# Meeting a Strand and a Helix: A Binder for a Thioester Hydrolase

The target is a YbgC/YbaW family acyl-CoA thioester hydrolase from Simonsiella muelleri, possibly one domain of it. Enzymes of this family cleave the thioester bond of acyl-CoA molecules.

Target sequence: MSHSIYIHNFHLDGYGHVNNARYLEFLEQARWHYFQQLNMSEILRQIQLVVVHLDIQYRQAIECDETILIDTHILSAQSRRLMLQQIIRLSGSLKIAAQANVTLMPTQNGKTFRLPETVLQKFNQLISQEK

The binder is a minibinder of 83 residues.

Starting design: GKRERYARYQFSFDDDDDDEARARRQARRFARYLRREYLAAFGRDVTMRASLRADYAYALDPKGRRTRRRLNFTLTITVYIDD

The predicted pose of the binder on its target:
Amino acid sequence: MSHSIYIHNFHLDGYGHVNNARYLEFLEQARWHYFQQLNMSEILRQIQLVVVHLDIQYRQAIECDETILIDTHILSAQSRRLMLQQIIRLSGSLKIAAQANVTLMPTQNGKTFRLPETVLQKFNQLISQEK
Amino acid sequence: GKRERYARYQFSFDDDDDDEARARRQARRFARYLRREYLAAFGRDVTMRASLRADYAYALDPKGRRTRRRLNFTLTITVYIDD
């Protein structure tokens, strides 16, 4: 599922490009959108999904007045670890601006949390559908 | 308590812009962002360590000598949280 973000001047650094740390914010926003589209926002609102591993490759700068598209895919789901792939593309050219693998750990009140079996079954169904 | 590695972030950049000083500034920006995020999530500060690595490819020049070209930088930030 794609999430679209329009880039404004306030996203830019002093070189006229989106600050590299902003990409993490875009990926997080895309993850929230992805789970909302899956009708899981209510269940996940009571927990925090904290990044415990991120591998991101920056490919191209993002400039003002561009729209980016972020695709999110679940790679694997376990009770304490959710692994996603996220790809940021420029909407006009479809060239990749960045690509990332993200591992999330569910937490509640600052402590680790096990995802319920019903949530895991839904994620595993999504993984099977995306083959 | 014990200090354990909690998270690892790896940021890889294409080598169009291979200024080490710029890479170190990026490390500070990422660390600042991550510290804010962990404070929000856990209500406490965290310890971070950063390292920077260059990856190379090599080829032979016309005289058959080995040459190296840097392909990218990889910035690794490791986050530690006490038990």
């Amino acid at each position: 599922m794609s999430h679209s973000i329009y880039i404004h001047n306030f996203h830019l650094d002093g070189y006229g490009h989106v600050n590299n740390a902003r990409y993490l914010e875009f990926l997080e926003q895309a993850r929230w959108h992805y789970f909302q589209q899956l009708n899981m926002s209510e269940i996940l609102r009571q927990i925090q999904l904290v990044v415990v591993h991120l591998d991101i490759q920056y490919r191209q700068a993002i400039e003002c007045d561009e729209t980016i598209l972020i695709d999110t895919h679940i790679l694997s789901a376990q009770s304490r670890r959710l692994m996603l792939q996220q790809i940021i593309r420029l909407s006009g050219s479809l060239k990749i601006a960045a690509q990332a693998n993200v591992t999330l750990m569910p937490t509640q009140n600052g402590k680790t949390f096990r995802l319920p079996e019903t949530v895991l079954q839904k994620f595993n169904q999504l993984i099977s559908q995306e083959k | 308590g014990k200090r354990e590695r909690y998270a690892r972030y790896q940021f890889s950049f294409d080598d169009d812009d291979d200024d080490e000083a710029r890479a170190r500034r990026q490390a500070r920006r990422f660390a600042r962002y991550l510290r804010r995020e962990y404070l929000a999530a856990f209500g406490r500060d965290v310890t971070m360590r950063a390292s920077l690595r260059a990856d190379y490819a090599y080829a032979l020049d016309p005289k058959g000598r080995r040459t190296r070209r840097r392909l990218n930088f990889t910035l690794t930030i490791t986050v530690y949280i006490d038990d």

The site poses a mixed chemical problem. One target strand, running from about Gln48 to Tyr58, offers its backbone for pairing. Its side chains change along the way: Val50 and Val52 are greasy, while His53, Asp55 and Gln57 are polar. Beside it lies a target helix with Leu24 exposed and two acids, Glu25 and Glu28. The binder answers with its strand 1, which pairs with the target strand, and its helix 1, which lies across both elements. Which side chains suit each spot?

Every effect reported here rests on how a structure prediction model rates the interface; the structures are computed too, and nothing was measured.

## Strand 1 and helix 1

Problem: The first mutant carries A7F, Y33V and F42T. In the starting design, Ala7 on strand 1 sits against the target's Val52. On helix 1, Tyr33 covers the target's Leu24 and Glu25, and Phe42 rests on its Val50, Thr107 and Gly110. Would these three substitutions together likely compromise the hold of the binder on the target?

Solution: Yes, severely, by prediction. The starting design remains the best design so far. The model no longer places the binder reliably, so there are no new contacts to read. Loss of aromatic surface on the helix may contribute, but the three changes cannot be separated.

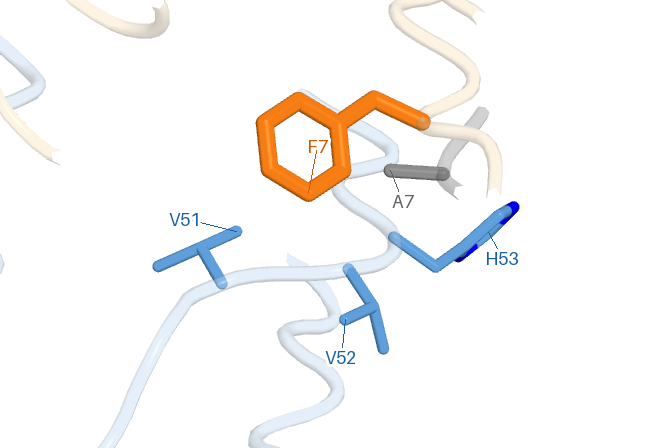
Close-up of A7F with the target's Val51, Val52 and His53; the old side chain is gray, the new one orange and the target's residues blue. Dashes in these pictures mark polar contacts in a single prediction; the description keeps to bonds found in a majority of the models.

Problem: The next mutant combines A7M, L34M and F42T. Ala7 and Phe42 have the contacts just described, and Leu34 on helix 1 only grazes the target's Leu24. If you can, please tell me: does this binder become less sticky toward the target?

Solution: Yes, it is predicted to be much less sticky, and it is not carried forward. Again no dependable arrangement emerges. Methionine and threonine are both poor stand-ins for what they replace in size or greasiness, yet this mutant cannot say which one matters.

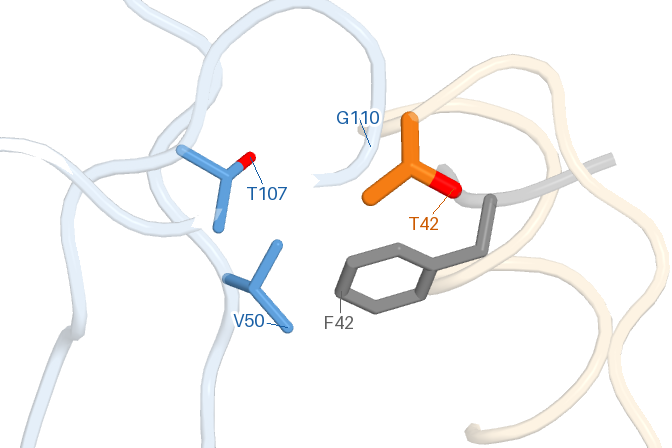
Close-up of F42T with the target's Val50, Thr107 and Gly110.

Problem: Now take A7D, Q26N and F42Y. Ala7 still touches Val52 and Phe42 still covers Val50, Thr107 and Gly110. Gln26, on helix 1, lies against the target's Asn20. Is the effect on affinity positive, negative or null?

Solution: Strongly negative, according to the model, so the starting design stays in place. The interface cannot be placed with confidence. An acid at position 7 would face greasy Val52, a plausible part of the trouble, though the other two substitutions came with it.

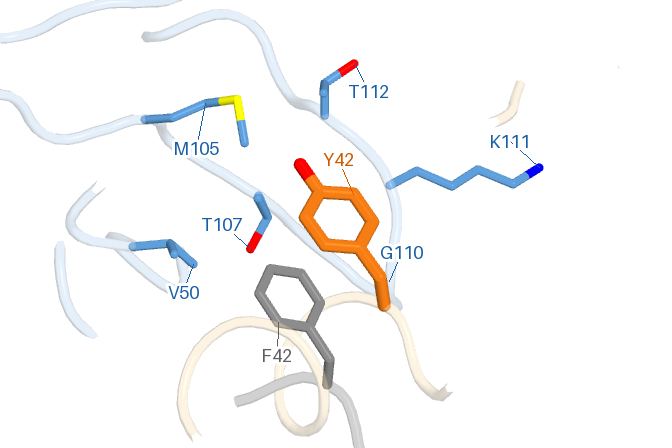
Close-up of F42Y with the target's Val50, Met105, Thr107, Gly110, Lys111 and Thr112.

## The N-terminal tail and Tyr38

Problem: This mutant has a single substitution, K2P. Lys2 lies in the loop before strand 1 and has no lasting contact with the target. I hope you don't mind my asking, but does K2P reduce how well the binder holds on?

Solution: Yes, the predicted hold is reduced, and Lys2 is kept. The pose becomes unreliable. With no contact at this position to lose, the contacts do not explain the result.

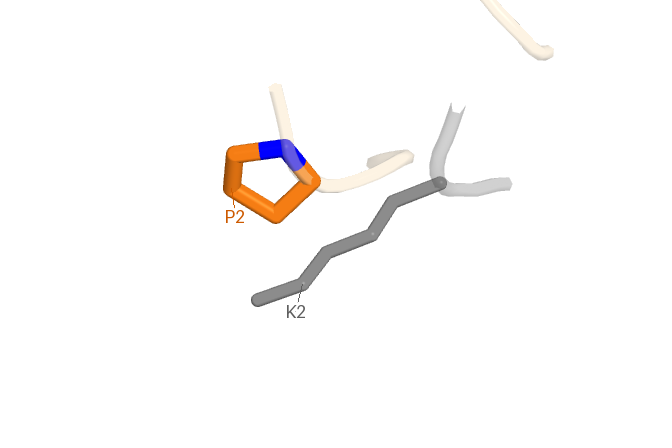
Close-up of K2P, with no target residue close enough to be drawn.

Problem: Y38I also stands alone. Tyr38, on helix 1, packs against the target's Val50, and its side chain hydrogen-bonds to the backbone of Val51. Would this mutant bind the target less well than the best design so far?

Solution: Yes, less well, the model expects, so Tyr38 stays. The new interface is not resolved with confidence. Isoleucine is greasy enough for Val50 but has no polar group to replace the hydrogen bond, which probably accounts for some of the loss.

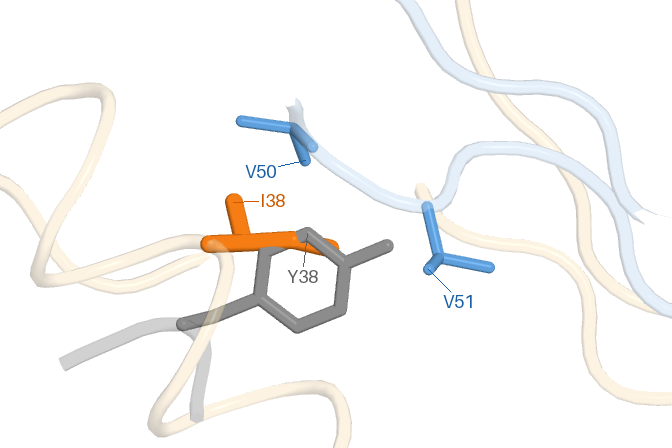
Close-up of Y38I with the target's Val50 and Val51.

## Along strand 1 and into the turn

Problem: Consider R8Y, Q10L and D14E together. Arg8 pairs through its backbone with the target's Val52 and Leu54 and packs on His53. Gln10 pairs with Leu54 and Ile56 and lies on Asp55. Asp14, in the loop after the strand, hydrogen-bonds to Gln57 and forms a salt bridge with Arg59. Is this mutant worse at binding?

Solution: Yes, it is predicted to be worse, and is set aside. Tyr8 keeps only the pairing with Leu54, Leu10 merely brushes Ile56, and Glu14 has no steady contact. The neighboring Ser12 also loses its contacts with Gln57. Weakened strand pairing is a likely cause, without pointing to one substitution.

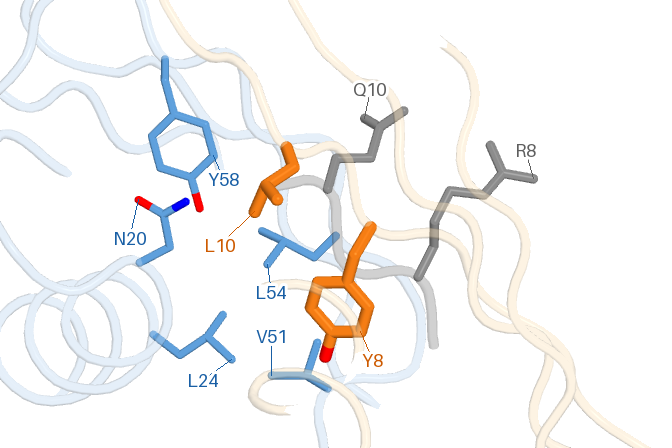
Close-up of Q10L and R8Y, the old binder laid onto the new pose, with the target's Asn20, Leu24, Val51, Leu54 and Tyr58.

Problem: Next come Y9K, S12Y and F42L. Tyr9 packs on the target's Val51 and Leu54. Ser12 pairs with Ile56 and Tyr58, and its backbone also bonds to Gln57, against which it rests. Phe42 covers Val50, Thr107 and Gly110. Would the three likely compromise the binder's hold?

Solution: Yes, by a wide margin in the model's estimate; the starting design still leads. No trustworthy pose is found. Lysine would bring a charge to a largely greasy contact at position 9, a possible factor among three.

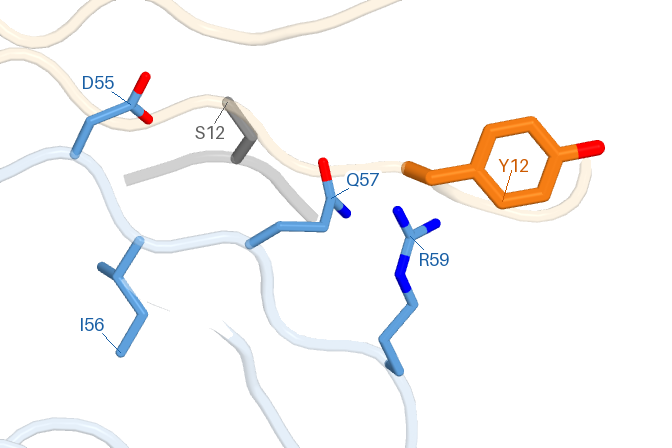
Close-up of S12Y, the variant laid onto the earlier design's pose, with the target's Asp55, Ile56, Gln57 and Arg59.

## Phe42 and Phe13

Problem: Here F42L is made by itself. Phe42 has the same three neighbors as before: Val50, Thr107 and Gly110. With this mutant, does the binder become less sticky toward the target?

Solution: No, it is predicted to become much stickier, and F42L is carried forward. Oddly, Leu42 only skims Gly110, while Arg8 gains a backbone hydrogen bond to His53. The listed contacts do not explain so large a gain. The result does shift suspicion for the previous failure toward Y9K, S12Y or both.

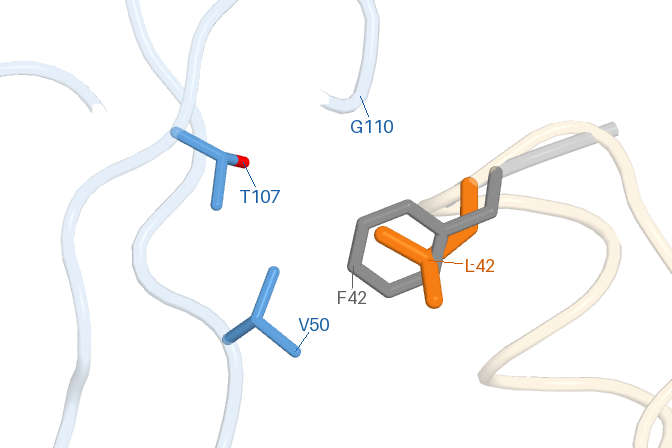
Close-up of F42L with the target's Val50, Thr107 and Gly110.

Problem: F13N is another single substitution. Phe13, at the end of strand 1, packs on the target's Tyr58. Is its effect on affinity positive, negative or null?

Solution: Negative, and strongly so, in the prediction; Phe13 is retained. The model finds no settled interface. Asparagine is polar and lacks the aromatic ring that lay against Tyr58, which probably matters here.

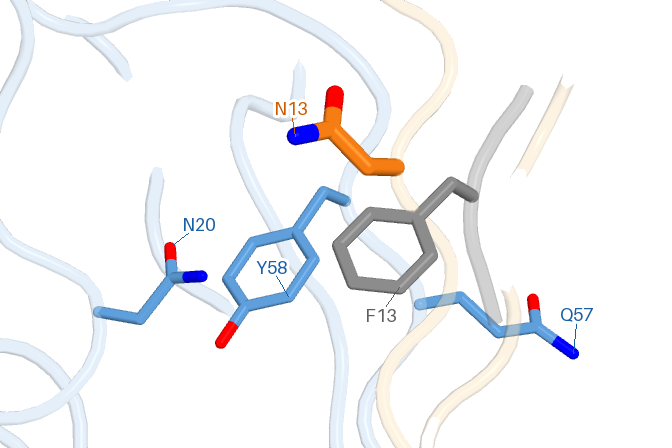
Close-up of F13N with the target's Asn20, Gln57 and Tyr58.

## Tail, strand and turn

Problem: This mutant joins K2P, E4I and S12R. Lys2 and Glu4, both in the N-terminal loop, have no steady target contact. Ser12 pairs with Ile56 and Tyr58 and touches Gln57. Does the combination reduce how well the binder holds onto the target?

Solution: No, the hold is predicted to become firmer, and all three are carried forward. Pro2 now makes backbone hydrogen bonds with Thr112. Ile4 reaches Val50, Val52, Met105 and Thr107, while Tyr6 gives up Val50 and Met105. Arg12 keeps the strand pairing and adds a salt bridge with Asp55. Greasy and opposite-charge matches fit the gain, but credit cannot be divided.

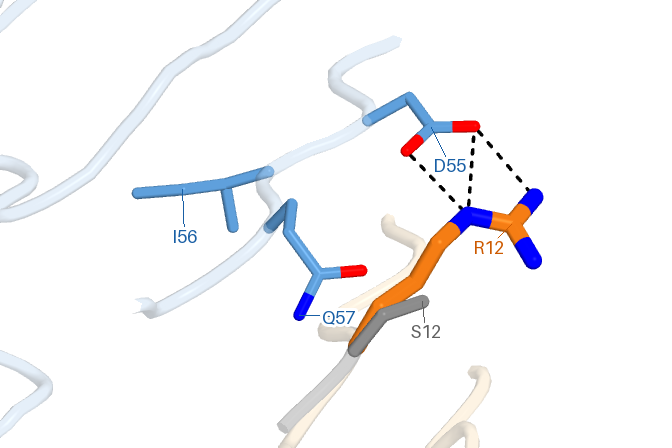
Close-up of S12R with the target's Asp55, Ile56 and Gln57.

Problem: I4V, Q10I and F11L are tried next. Ile4 has the four contacts just listed. Gln10 hydrogen-bonds to His53, pairs with Leu54 and Ile56, and lies on Asp55. Phe11 packs on Leu24, Ile56 and Tyr58. Would this mutant bind less well?

Solution: Yes, less well by prediction, so it is dropped. Val4 loses its steady contacts, Ile10 loses the bond to His53 but keeps its pairing, and Leu11 no longer reaches Leu24. Smaller side chains at 4 and 11 may leave surface uncovered, though the shares are unknown.

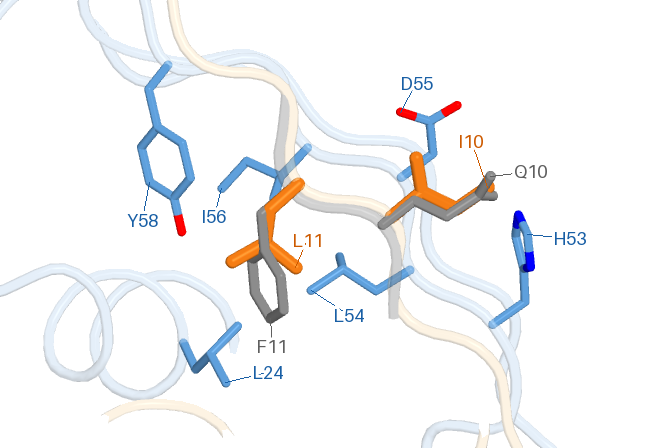
Close-up of Q10I and F11L with the target's Leu24, His53, Leu54, Asp55, Ile56 and Tyr58.

Problem: Take D14L, D18M and R29N. Asp14 hydrogen-bonds to Gln57. Asp18, in the loop before helix 1, touches nothing steadily, and Arg29 on that helix only grazes Asn19 and Ala21. Is this mutant worse at binding than the best design so far?

Solution: No, it is predicted to be better, and becomes the new best. Leu14 packs on Gln57 and pairs through its backbone with Tyr58. Met18 just reaches Asn20, and Asn29 still only grazes its neighbors. The extra pairing may help, but no mutant isolates it.

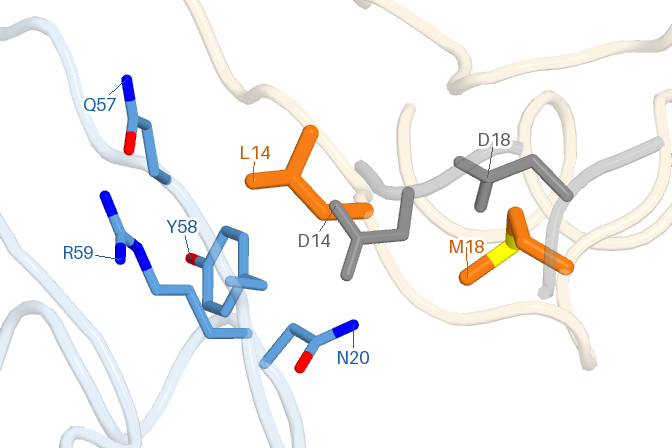
Close-up of D14L and D18M with the target's Asn20, Gln57, Tyr58 and Arg59.

## Strand 2, helix 1 and an outlying loop

Problem: A59Y changes one residue on strand 2, where Ala59 has no steady contact with the target. Would it likely compromise the hold?

Solution: Unlikely; the predicted hold stays about the same, and Ala59 is kept. Tyr59 makes no steady contact either, which fits the lack of effect.

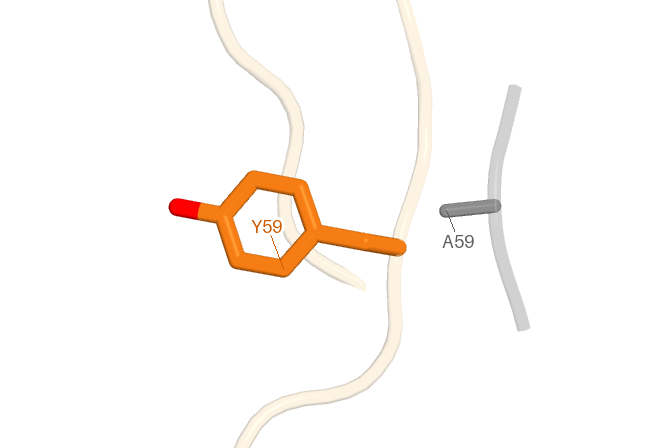
Close-up of A59Y, with no target residue close enough to be drawn.

Problem: Y6F, Y38Q and L42F come together. Tyr6, on strand 1, grazes Val52. Tyr38 packs on Val50 and bonds to the backbone of Val51, and Leu42 now packs on Val50. Does the binder become less sticky?

Solution: Yes, less sticky, the model suggests, and the mutant is discarded. Phe6 gains Val50, Val52 and Met105, and Phe42 regains Thr107 and Gly110. But Gln38 only skims Val50 and Val51, and Pro2 loses its bonds to Thr112. Losing the tyrosine's ring and hydrogen bond may outweigh the added grease.

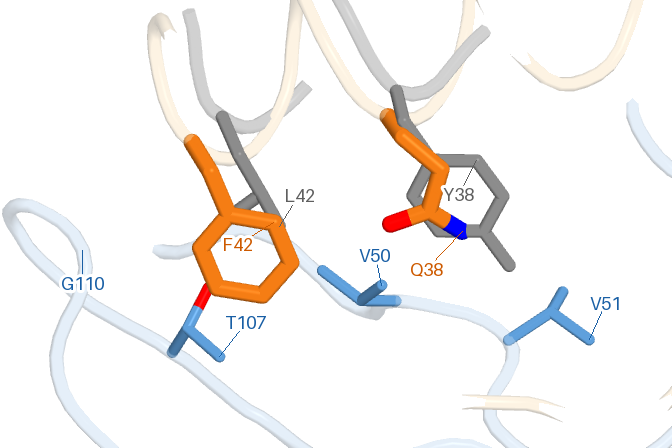
Close-up of L42F and Y38Q with the target's Val50, Val51, Thr107 and Gly110.

Problem: R8L, R25M and L42V follow. Arg8 pairs with Val52 and Leu54 and packs on His53; Arg25, on helix 1, hydrogen-bonds to Tyr15; Leu42 packs on Val50. Is the effect on affinity positive, negative or null?

Solution: Null, or close to it, by prediction; the earlier residues stay. Leu8 keeps every contact of Arg8, whereas Met25 and Val42 have none that last. Preserved strand pairing may help explain the small net change.

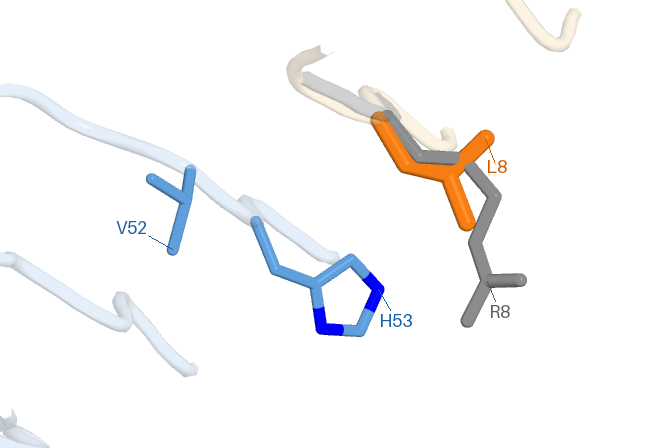
Close-up of R8L with the target's Val52 and His53.

Problem: K63R sits in a loop where Lys63 has no steady target contact. Does it reduce how well the binder holds onto the target?

Solution: No, the hold is predicted to be essentially unaffected, and Lys63 remains. Arg63 also stays clear of the target. One positive charge replaces another away from the interface, consistent with little change, although Ile4 loses its contact with Thr112.

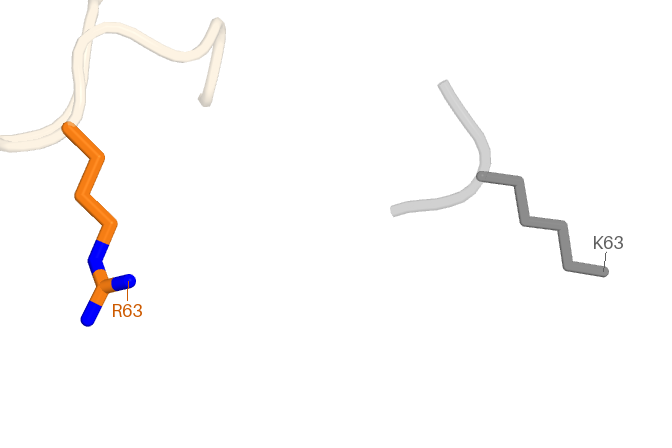
Close-up of K63R, the old binder laid onto the new pose, with no target residue close enough to be drawn.

## The final complex

The overall best is the mutant that added D14L, D18M and R29N to F42L, K2P, E4I and S12R. It is predicted to bind far better than the starting design.

Final design: GPRIRYARYQFRFLDDDMDEARARRQARNFARYLRREYLAALGRDVTMRASLRADYAYALDPKGRRTRRRLNFTLTITVYIDD

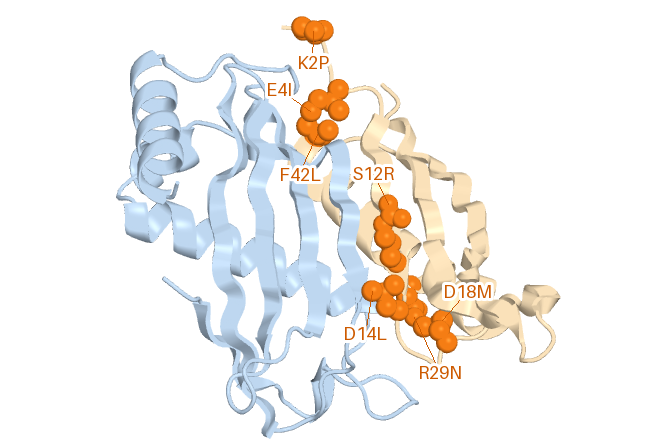
The whole final complex, target pale blue and binder pale orange, with the side chains that differ from the start as orange spheres.

## What this target wants from a binder

The predictions favor a strand that pairs with the target from Val52 to Tyr58. Along it, keep an aromatic at 13 to cover Tyr58; its loss alone is predicted to be very costly. Aromatics at 9 and 11 look worth keeping, but were changed only in groups. Arginine at 12 suits Asp55, and glutamine at 10 can reach His53. Small alanine at 7 is the cautious choice beside Val52, since every larger or charged replacement came in a failing group.

On the helix, tyrosine at 38 is best supported: isoleucine alone and glutamine in a group both rank worse. At 42, leucine is favored over phenylalanine, for reasons the contacts leave open. Phe30 and Tyr33 cover Leu24, though Phe30 was never varied.

In the tail, isoleucine at 4 meets the greasy patch around Val50 and Met105. Proline at 2 depends on its setting: it hurts alone in the starting design, yet belongs to a better combination later. Leucine at 14 also arrived in a favorable group.

Avoid polar replacements for aromatics that cover the target, and be wary of acids near Val52. Positions 59 and 63, away from the interface, seem to offer little to gain.